# Nanobody variants against a Bacteroidota GTP cyclohydrolase 1 type 2 homolog

The target is a GTP cyclohydrolase 1 type 2 homolog from Bacteroidota.

Target sequence, possibly a single domain: MKIKEIVSALERFAPLPLQDGFDNAGLQIGLTDAEATGALLCLDVTEAVLDEAIALGFNLVVSHHPLIFKGYKSITGKDYVERCMLKAIKNDIVIYSAHTNLDNAEWG

Starting nanobody, numbered sequentially along the chain: QVQLVESGGGLVQAEGSLRLSCLVSGDVGDDNSIGWYRQAPGKQREFVARIILDVIYDYADSVRGRFTISKDNSKKTLYLQMGSLQPEDTAVYYCRLRWRGDYWGQGTQVTVSS

Folding the sequences together gives this model.
């Protein structure tokens, strides 16, 4: 199953229509045509979450809140966001912000 | 008809390990969410871990890194491998399936002694 298919299924079962587009939801890092090895769900992306994904052999992290919330002119590991970006890229981990409430989803 | 039966609970010493099982009977599509919840005496039932769409893994912060959820579709069984157990992990552990409805097992008691 491709990563983009997983993301599409998430949006189908936990629909929050993007009515105003005010958040930075969606694909943040990586290429979604890759085959998924597994996904880890989190509220916020942290280095600890990425380390857990690496240990599990997962190549997708789905977060509620966007990791990247501003424009960057350089990525040199100066803050936790840049370190997360570098770690994800070096380990072929896709980061996607769903910005959806999975607790209210109706599966099936 | 969908039914869930938990097993594997018991008494274990602190820092010990335990593996819970949840057998799923009935026909269930792979577009489900299945996981573990727990309820300690005097507390509300709380989320532990779940697998969504067979591929998305979610853990409560309190168990992240110590517990591993997994499933074997050929045996229709969900597992919770619990490691580095502490007395605060003492609870009744429930299997929950969300698939065209909401299904709960009977629960299995886990008691962690100091």
């Amino acid at each position: 199953m491709k990563i983009k298919e997983i993301v599409s299924a998430l949006e189908r079962f936990a629909p929050l229509p993007l009515q105003d587009g005010f958040d930075n939801a969606g694909l943040q890092i990586g290429l979604t045509d890759a085959e998924a090895t597994g996904a880890l769900l989190c509220l916020d992306v942290t280095e600890a979450v990425l380390d857990e994904a690496i240990a599990l052999g997962f190549n997708l992290v789905v977060s509620h809140h966007p990791l990247i919330f501003k424009g960057y002119k350089s990525i040199t590991g100066k803050d936790y966001v840049e370190r997360c970006m570098l770690k994800a890229i070096k380990n072929d981990i896709v980061i996607y912000s769903a910005h959806t409430n999975l607790d209210n989803a109706e599966w099936g | 008809q969908v039914q869930l039966v938990e097993s594997g609970g018991g008494l274990v010493q602190a820092e010990g390990s335990l593996r819970l099982s949840c057998l799923v009977s009935g026909d269930v599509g792979d577009d489900n969410s299945i996981g573990w919840y727990r309820q300690a005496p005097g507390k509300q039932r709380e989320f532990v871990a779940r697998i969504i769409l067979d591929v998305i893994y979610d853990y409560a912060d309190s168990v992240r890194g110590r517990f591993t959820i997994s499933k074997d579709n050929s045996k229709k069984t969900l597992y919770l491998q619990m490691g580095s157990l502490q007395p605060e992990d003492t609870a009744v552990y429930y299997c929950r399936l969300r698939w065209r409805g909401d299904y709960w097992g009977q629960g299995t008691q886990v008691t962690v002694s100091s």

All structures and effects on binding are computed, and none is confirmed by experiment.

## 1. R100S

The nanobody's Arg100, in CDR3, packs against target Gly108 and forms a backbone hydrogen bond with target Trp107. The R100S variant is predicted to bind far less strongly than the parent sequence, here the starting design. Ser100 makes no stable contact, and the binder's Asp31 also loses Gly108. Arginine's side chain may hold the loop where its backbone can pair.

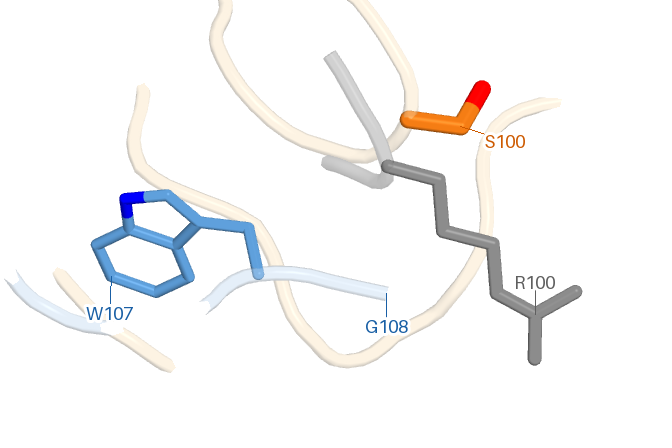
R100S beside target Trp107 and Gly108, with the old side chain gray, the new one orange and target residues blue. Only one of the repeated predictions is pictured each time, with dashes for its possible hydrogen bonds; only those that persist from model to model count as bonds in the text.

## 2. L53Y

Leu53, in CDR2, rests against target Ala9, Phe13 and Trp107. The predicted effect of L53Y on binding is negative. Tyr53 keeps only Ala9, and despite gains elsewhere, the binder's Arg98 loses hydrogen bonds to the target backbone. The rigid ring probably fits poorly between the two aromatics.

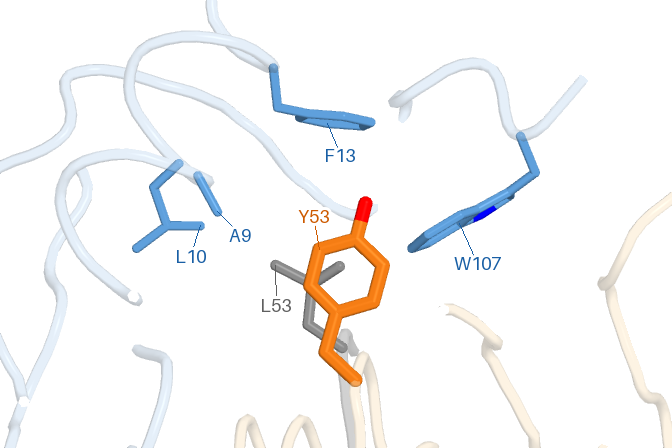
L53Y with target Ala9, Leu10, Phe13 and Trp107.

## 3. I52K

Ile52, in CDR2, packs against target Trp107. Judged against the parent sequence, the I52K variant's modelled hold is much looser. Lys52 still reaches Trp107, but the binder's Asp31 loses target Gly108. A charge is probably costly in these greasy surroundings.

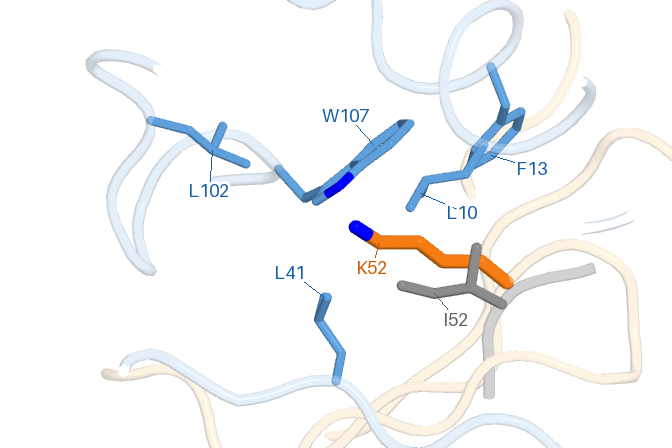
I52K among target Leu10, Phe13, Leu41, Leu102 and Trp107.

## 4. R50M

Arg50, in CDR2, forms a salt bridge with target Asp103. The R50M variant is expected to bind less strongly than the parent sequence. Met50 touches Asp103 but cannot pair with its charge, which likely explains the loss.

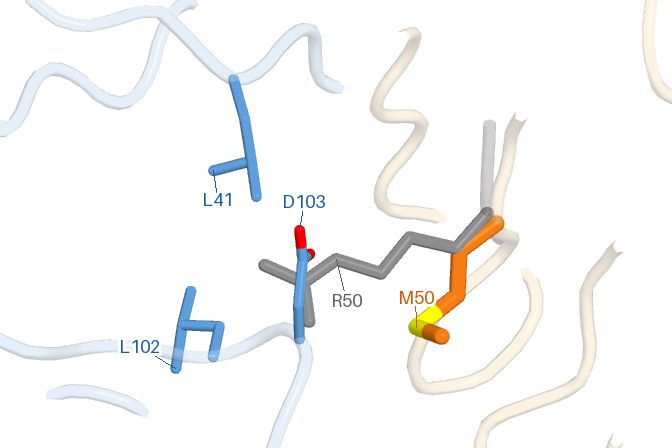
R50M with target Leu41, Leu102 and Asp103.

## 5. R98Y

Arg98, in CDR3, packs against target Trp107 and hydrogen-bonds to the backbone of target Asp103 and Ala105. The computed effect of R98Y is negative. Tyr98 only grazes Trp107, and the binder's Asp31 and Trp99 lose target Gly108. The ring seems unable to supply the polar link to this loop.

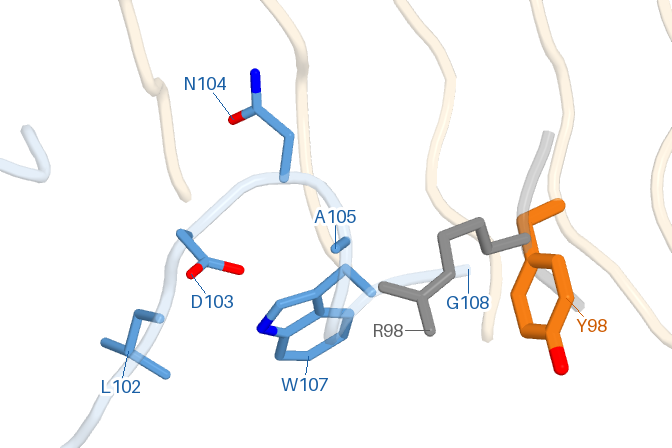
R98Y alongside target Asp103, Ala105, Trp107 and Gly108.

## 6. N32L

Asn32, in CDR1, has only marginal contact with target Trp107. With N32L, the predicted hold is much looser than that of the parent sequence. Leu32 gains target Phe13, but binder neighbours Asp31 and Ser33 lose Gly108 and Trp107, respectively. Asparagine may matter mainly for shaping CDR1.

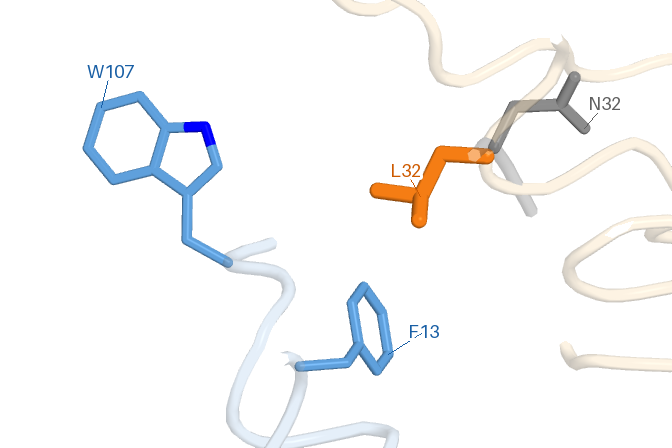
N32L near target Phe13 and Trp107.

## 7. I56S

Ile56, in CDR2, sits against target Ile6, Leu10 and Ala39. The I56S variant is predicted to bind far less strongly than the parent sequence. No reliable bound arrangement emerges, so its contacts are unknown. A small polar serine would plausibly leave this hydrophobic patch unfilled.

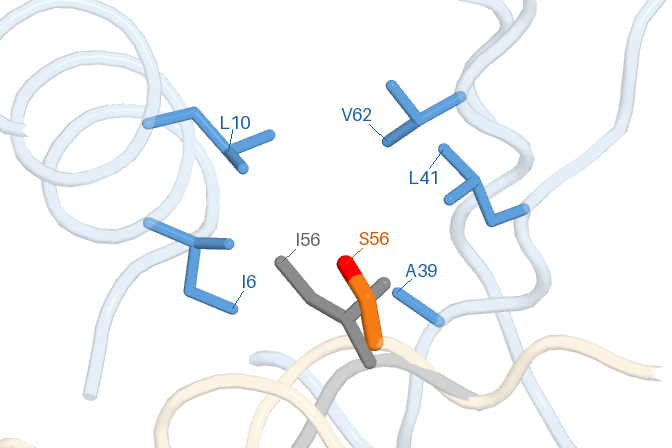
I56S laid onto the parent's pose, with target Ile6, Leu10, Ala39, Leu41 and Val62.

## 8. R98N

This replacement returns to the binder's Arg98, which contacts target Asp103, Ala105 and Trp107. The predicted effect of R98N is roughly neutral, and the parent sequence is retained. Asn98 packs against Trp107 and hydrogen-bonds to its backbone. Unlike tyrosine, it finds another bond to the target loop, which may compensate for those lost.

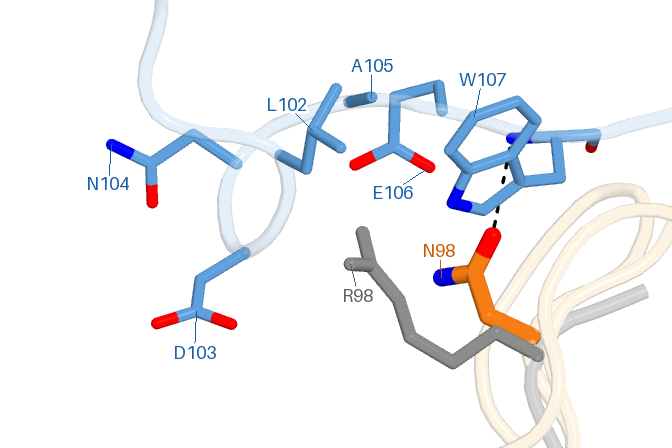
R98N beside the target stretch from Leu102 to Trp107.

## 9. L53M

Here methionine replaces the CDR2 leucine that touches target Ala9, Phe13 and Trp107. The modelled hold is about as firm as that of the parent sequence, which stays in place. Met53 loses Phe13 but keeps Ala9 and Trp107. A flexible hydrophobic chain apparently fits better than tyrosine, and the Phe13 contact looks dispensable.

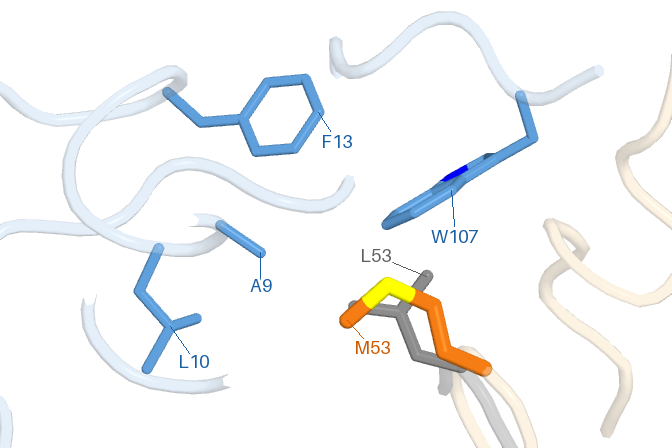
L53M with target Ala9, Leu10, Phe13 and Trp107.

## 10. D58M

Asp58, in CDR2, lies against target Leu41. The D58M variant is expected to bind far less strongly than the parent sequence. Its placement on the target is too uncertain to assign contacts. Methionine might seem a natural partner for leucine, and the original contact does not explain the preference for aspartate.

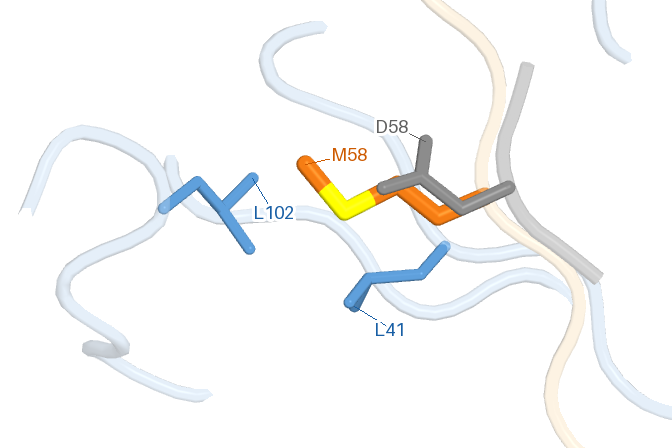
D58M near target Leu41 and Leu102.

## 11. L53G

Glycine removes the Leu53 side chain that spans target Ala9, Phe13 and Trp107. The computed effect on binding is negative. Gly53 merely brushes Trp107, and the binder's Ile56 trades target Leu10 for Leu41. Together with tyrosine and methionine, this suggests the site needs filling with a medium-sized aliphatic group.

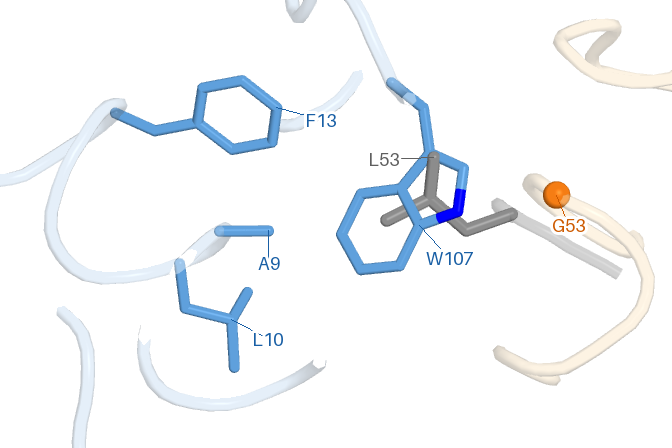
L53G with target Ala9, Leu10, Phe13 and Trp107.

## 12. Y59F

Tyr59, in CDR2, packs against target Leu40. Judged against the parent sequence, the Y59F variant's predicted hold is firmer, and the replacement is carried forward. Phe59 keeps the same contact, so the contacts alone do not explain the gain. Shedding a hydroxyl may make the ring easier to bury against leucine.

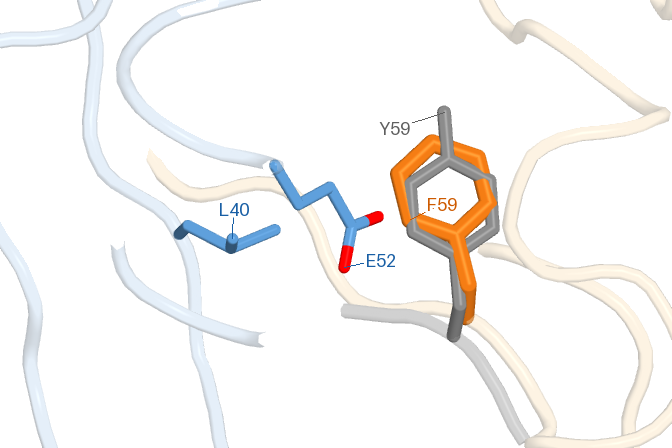
Y59F with target Leu40 and Glu52.

## 13. S33D

Ser33, in CDR1, touches target Trp107. The S33D variant is predicted to bind more strongly than the parent sequence, so the new parent carries both Y59F and S33D. Asp33 keeps Trp107, while the binder's Ile56 gains packing against target Leu41 and its Arg98 against target Asp103. The benefit may be indirect, with the small acidic group helping to position neighbouring binder residues.

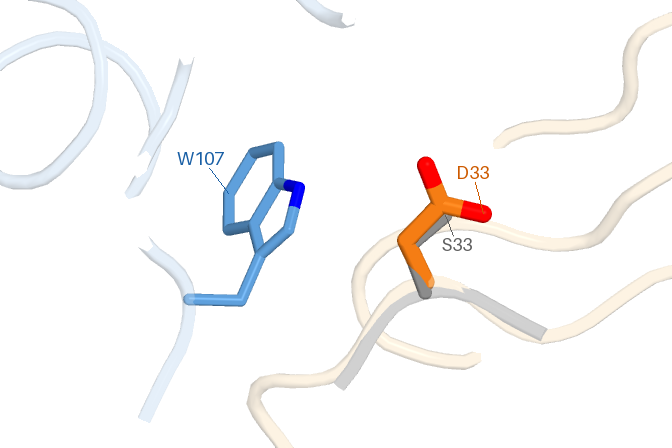
S33D beside target Trp107.

## 14. D31N

Asp31, in CDR1, packs against target Phe13 and Gly108 and shares a backbone hydrogen bond with the latter. The expected effect of D31N is about neutral, and the replacement is not kept. Asn31 loses the packing against Gly108 but preserves that bond and the Phe13 contact, suggesting that the charge is unnecessary.

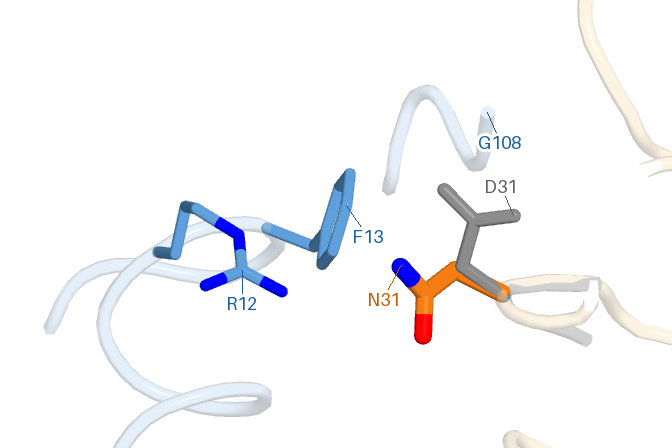
D31N with target Arg12, Phe13 and Gly108.

## 15. R50Q

Glutamine replaces the binder's Arg50, the salt-bridge partner of target Asp103. The modelled hold is much looser than that of the parent sequence. Gln50 has no lasting target contact, and the binder's Ile56 loses target Leu41. Both neutral replacements tried here fall short, pointing to a need for positive charge.

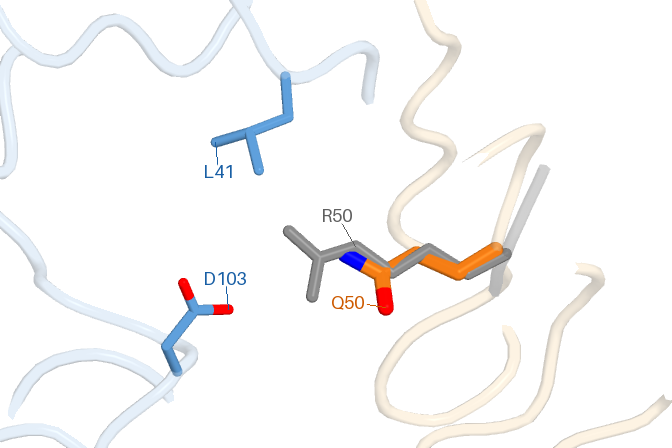
R50Q with target Leu41 and Asp103.

## 16. R100I

Isoleucine replaces CDR3's Arg100, which contacts target Trp107 and Gly108. The variant is predicted to bind far less strongly than the parent sequence. Ile100 keeps neither contact, and the binder's Asp31 again loses its hydrogen bond to Gly108. Hydrophobic bulk does not rescue the position, so arginine's reach or charge probably matters.

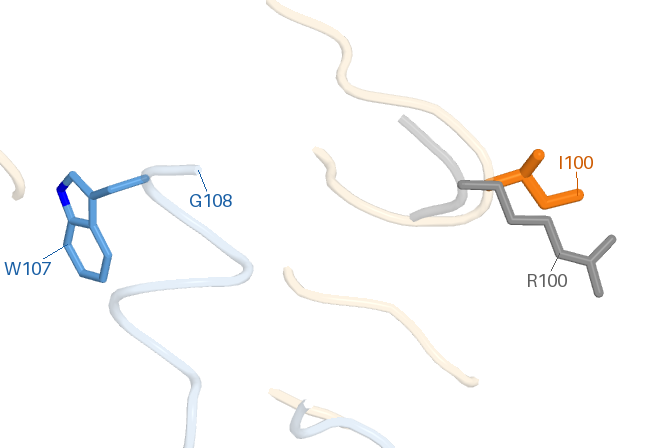
R100I beside target Trp107 and Gly108.

## 17. D33Y

Asp33, now in the parent's CDR1, packs against target Trp107. The computed effect of D33Y is strongly negative. Tyr33 keeps Trp107, adds target Leu102 and hydrogen-bonds to target Asp103, which also gains a salt bridge with the binder's Arg96. However, binder residues Val55, Ile56 and Arg98 lose contacts with target Gly38, Leu41 and Leu102, respectively. The large ring may win local contacts while shifting the wider interface.

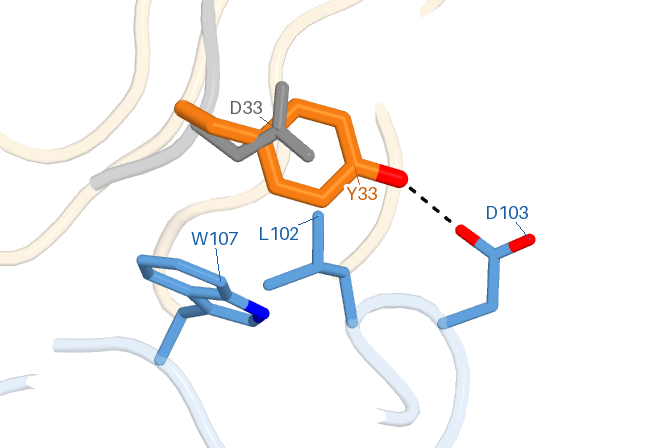
D33Y with target Leu102, Asp103 and Trp107.

## The final design and what this target favors

The best design carries S33D and Y59F. It is predicted to bind far more strongly than the starting nanobody, with a confidently modelled interface.

Final sequence: QVQLVESGGGLVQAEGSLRLSCLVSGDVGDDNDIGWYRQAPGKQREFVARIILDVIYDFADSVRGRFTISKDNSKKTLYLQMGSLQPEDTAVYYCRLRWRGDYWGQGTQVTVSS

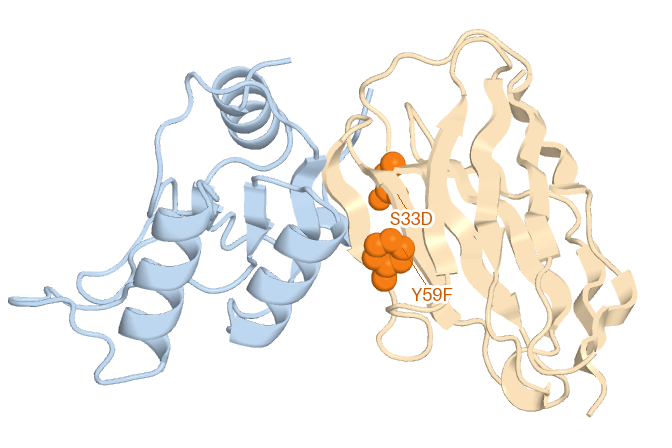
The whole final complex, with the target pale blue, the binder pale orange and the side chains changed from the start as orange spheres.

CDR2 carries much of the interface. The binder's Val55 and Tyr57 pair through their backbones with the target strand at Ala39 and Leu41, while framework Arg64 forms a salt bridge with target Glu52; these three binder positions remain untested. The predictions favor aliphatic side chains around this pairing: isoleucine at 56 against target Ile6 and Leu10, isoleucine at 52 against Leu102 and Trp107, and leucine or methionine at 53 against Ala9 and Trp107. They also prefer phenylalanine to tyrosine at 59, against target Leu40.

Along the target's Asp103 to Gly108 stretch, the predictions favor arginine at binder positions 50 and 100, arginine or asparagine at 98 to bond with the target backbone, and a small acidic residue at 33. Position 31 accepts aspartate or asparagine, and every variant seen to lose its backbone bond to Gly108 has weaker predicted binding.

The predictions disfavor lysine at 52, serine at 56, glycine at 53, neutral residues at 50 and tyrosine at 33, 53 or 98. They also warn against swapping Asn32, Asp58 or Arg100 for hydrophobic residues, even where the neighbouring target surface looks greasy.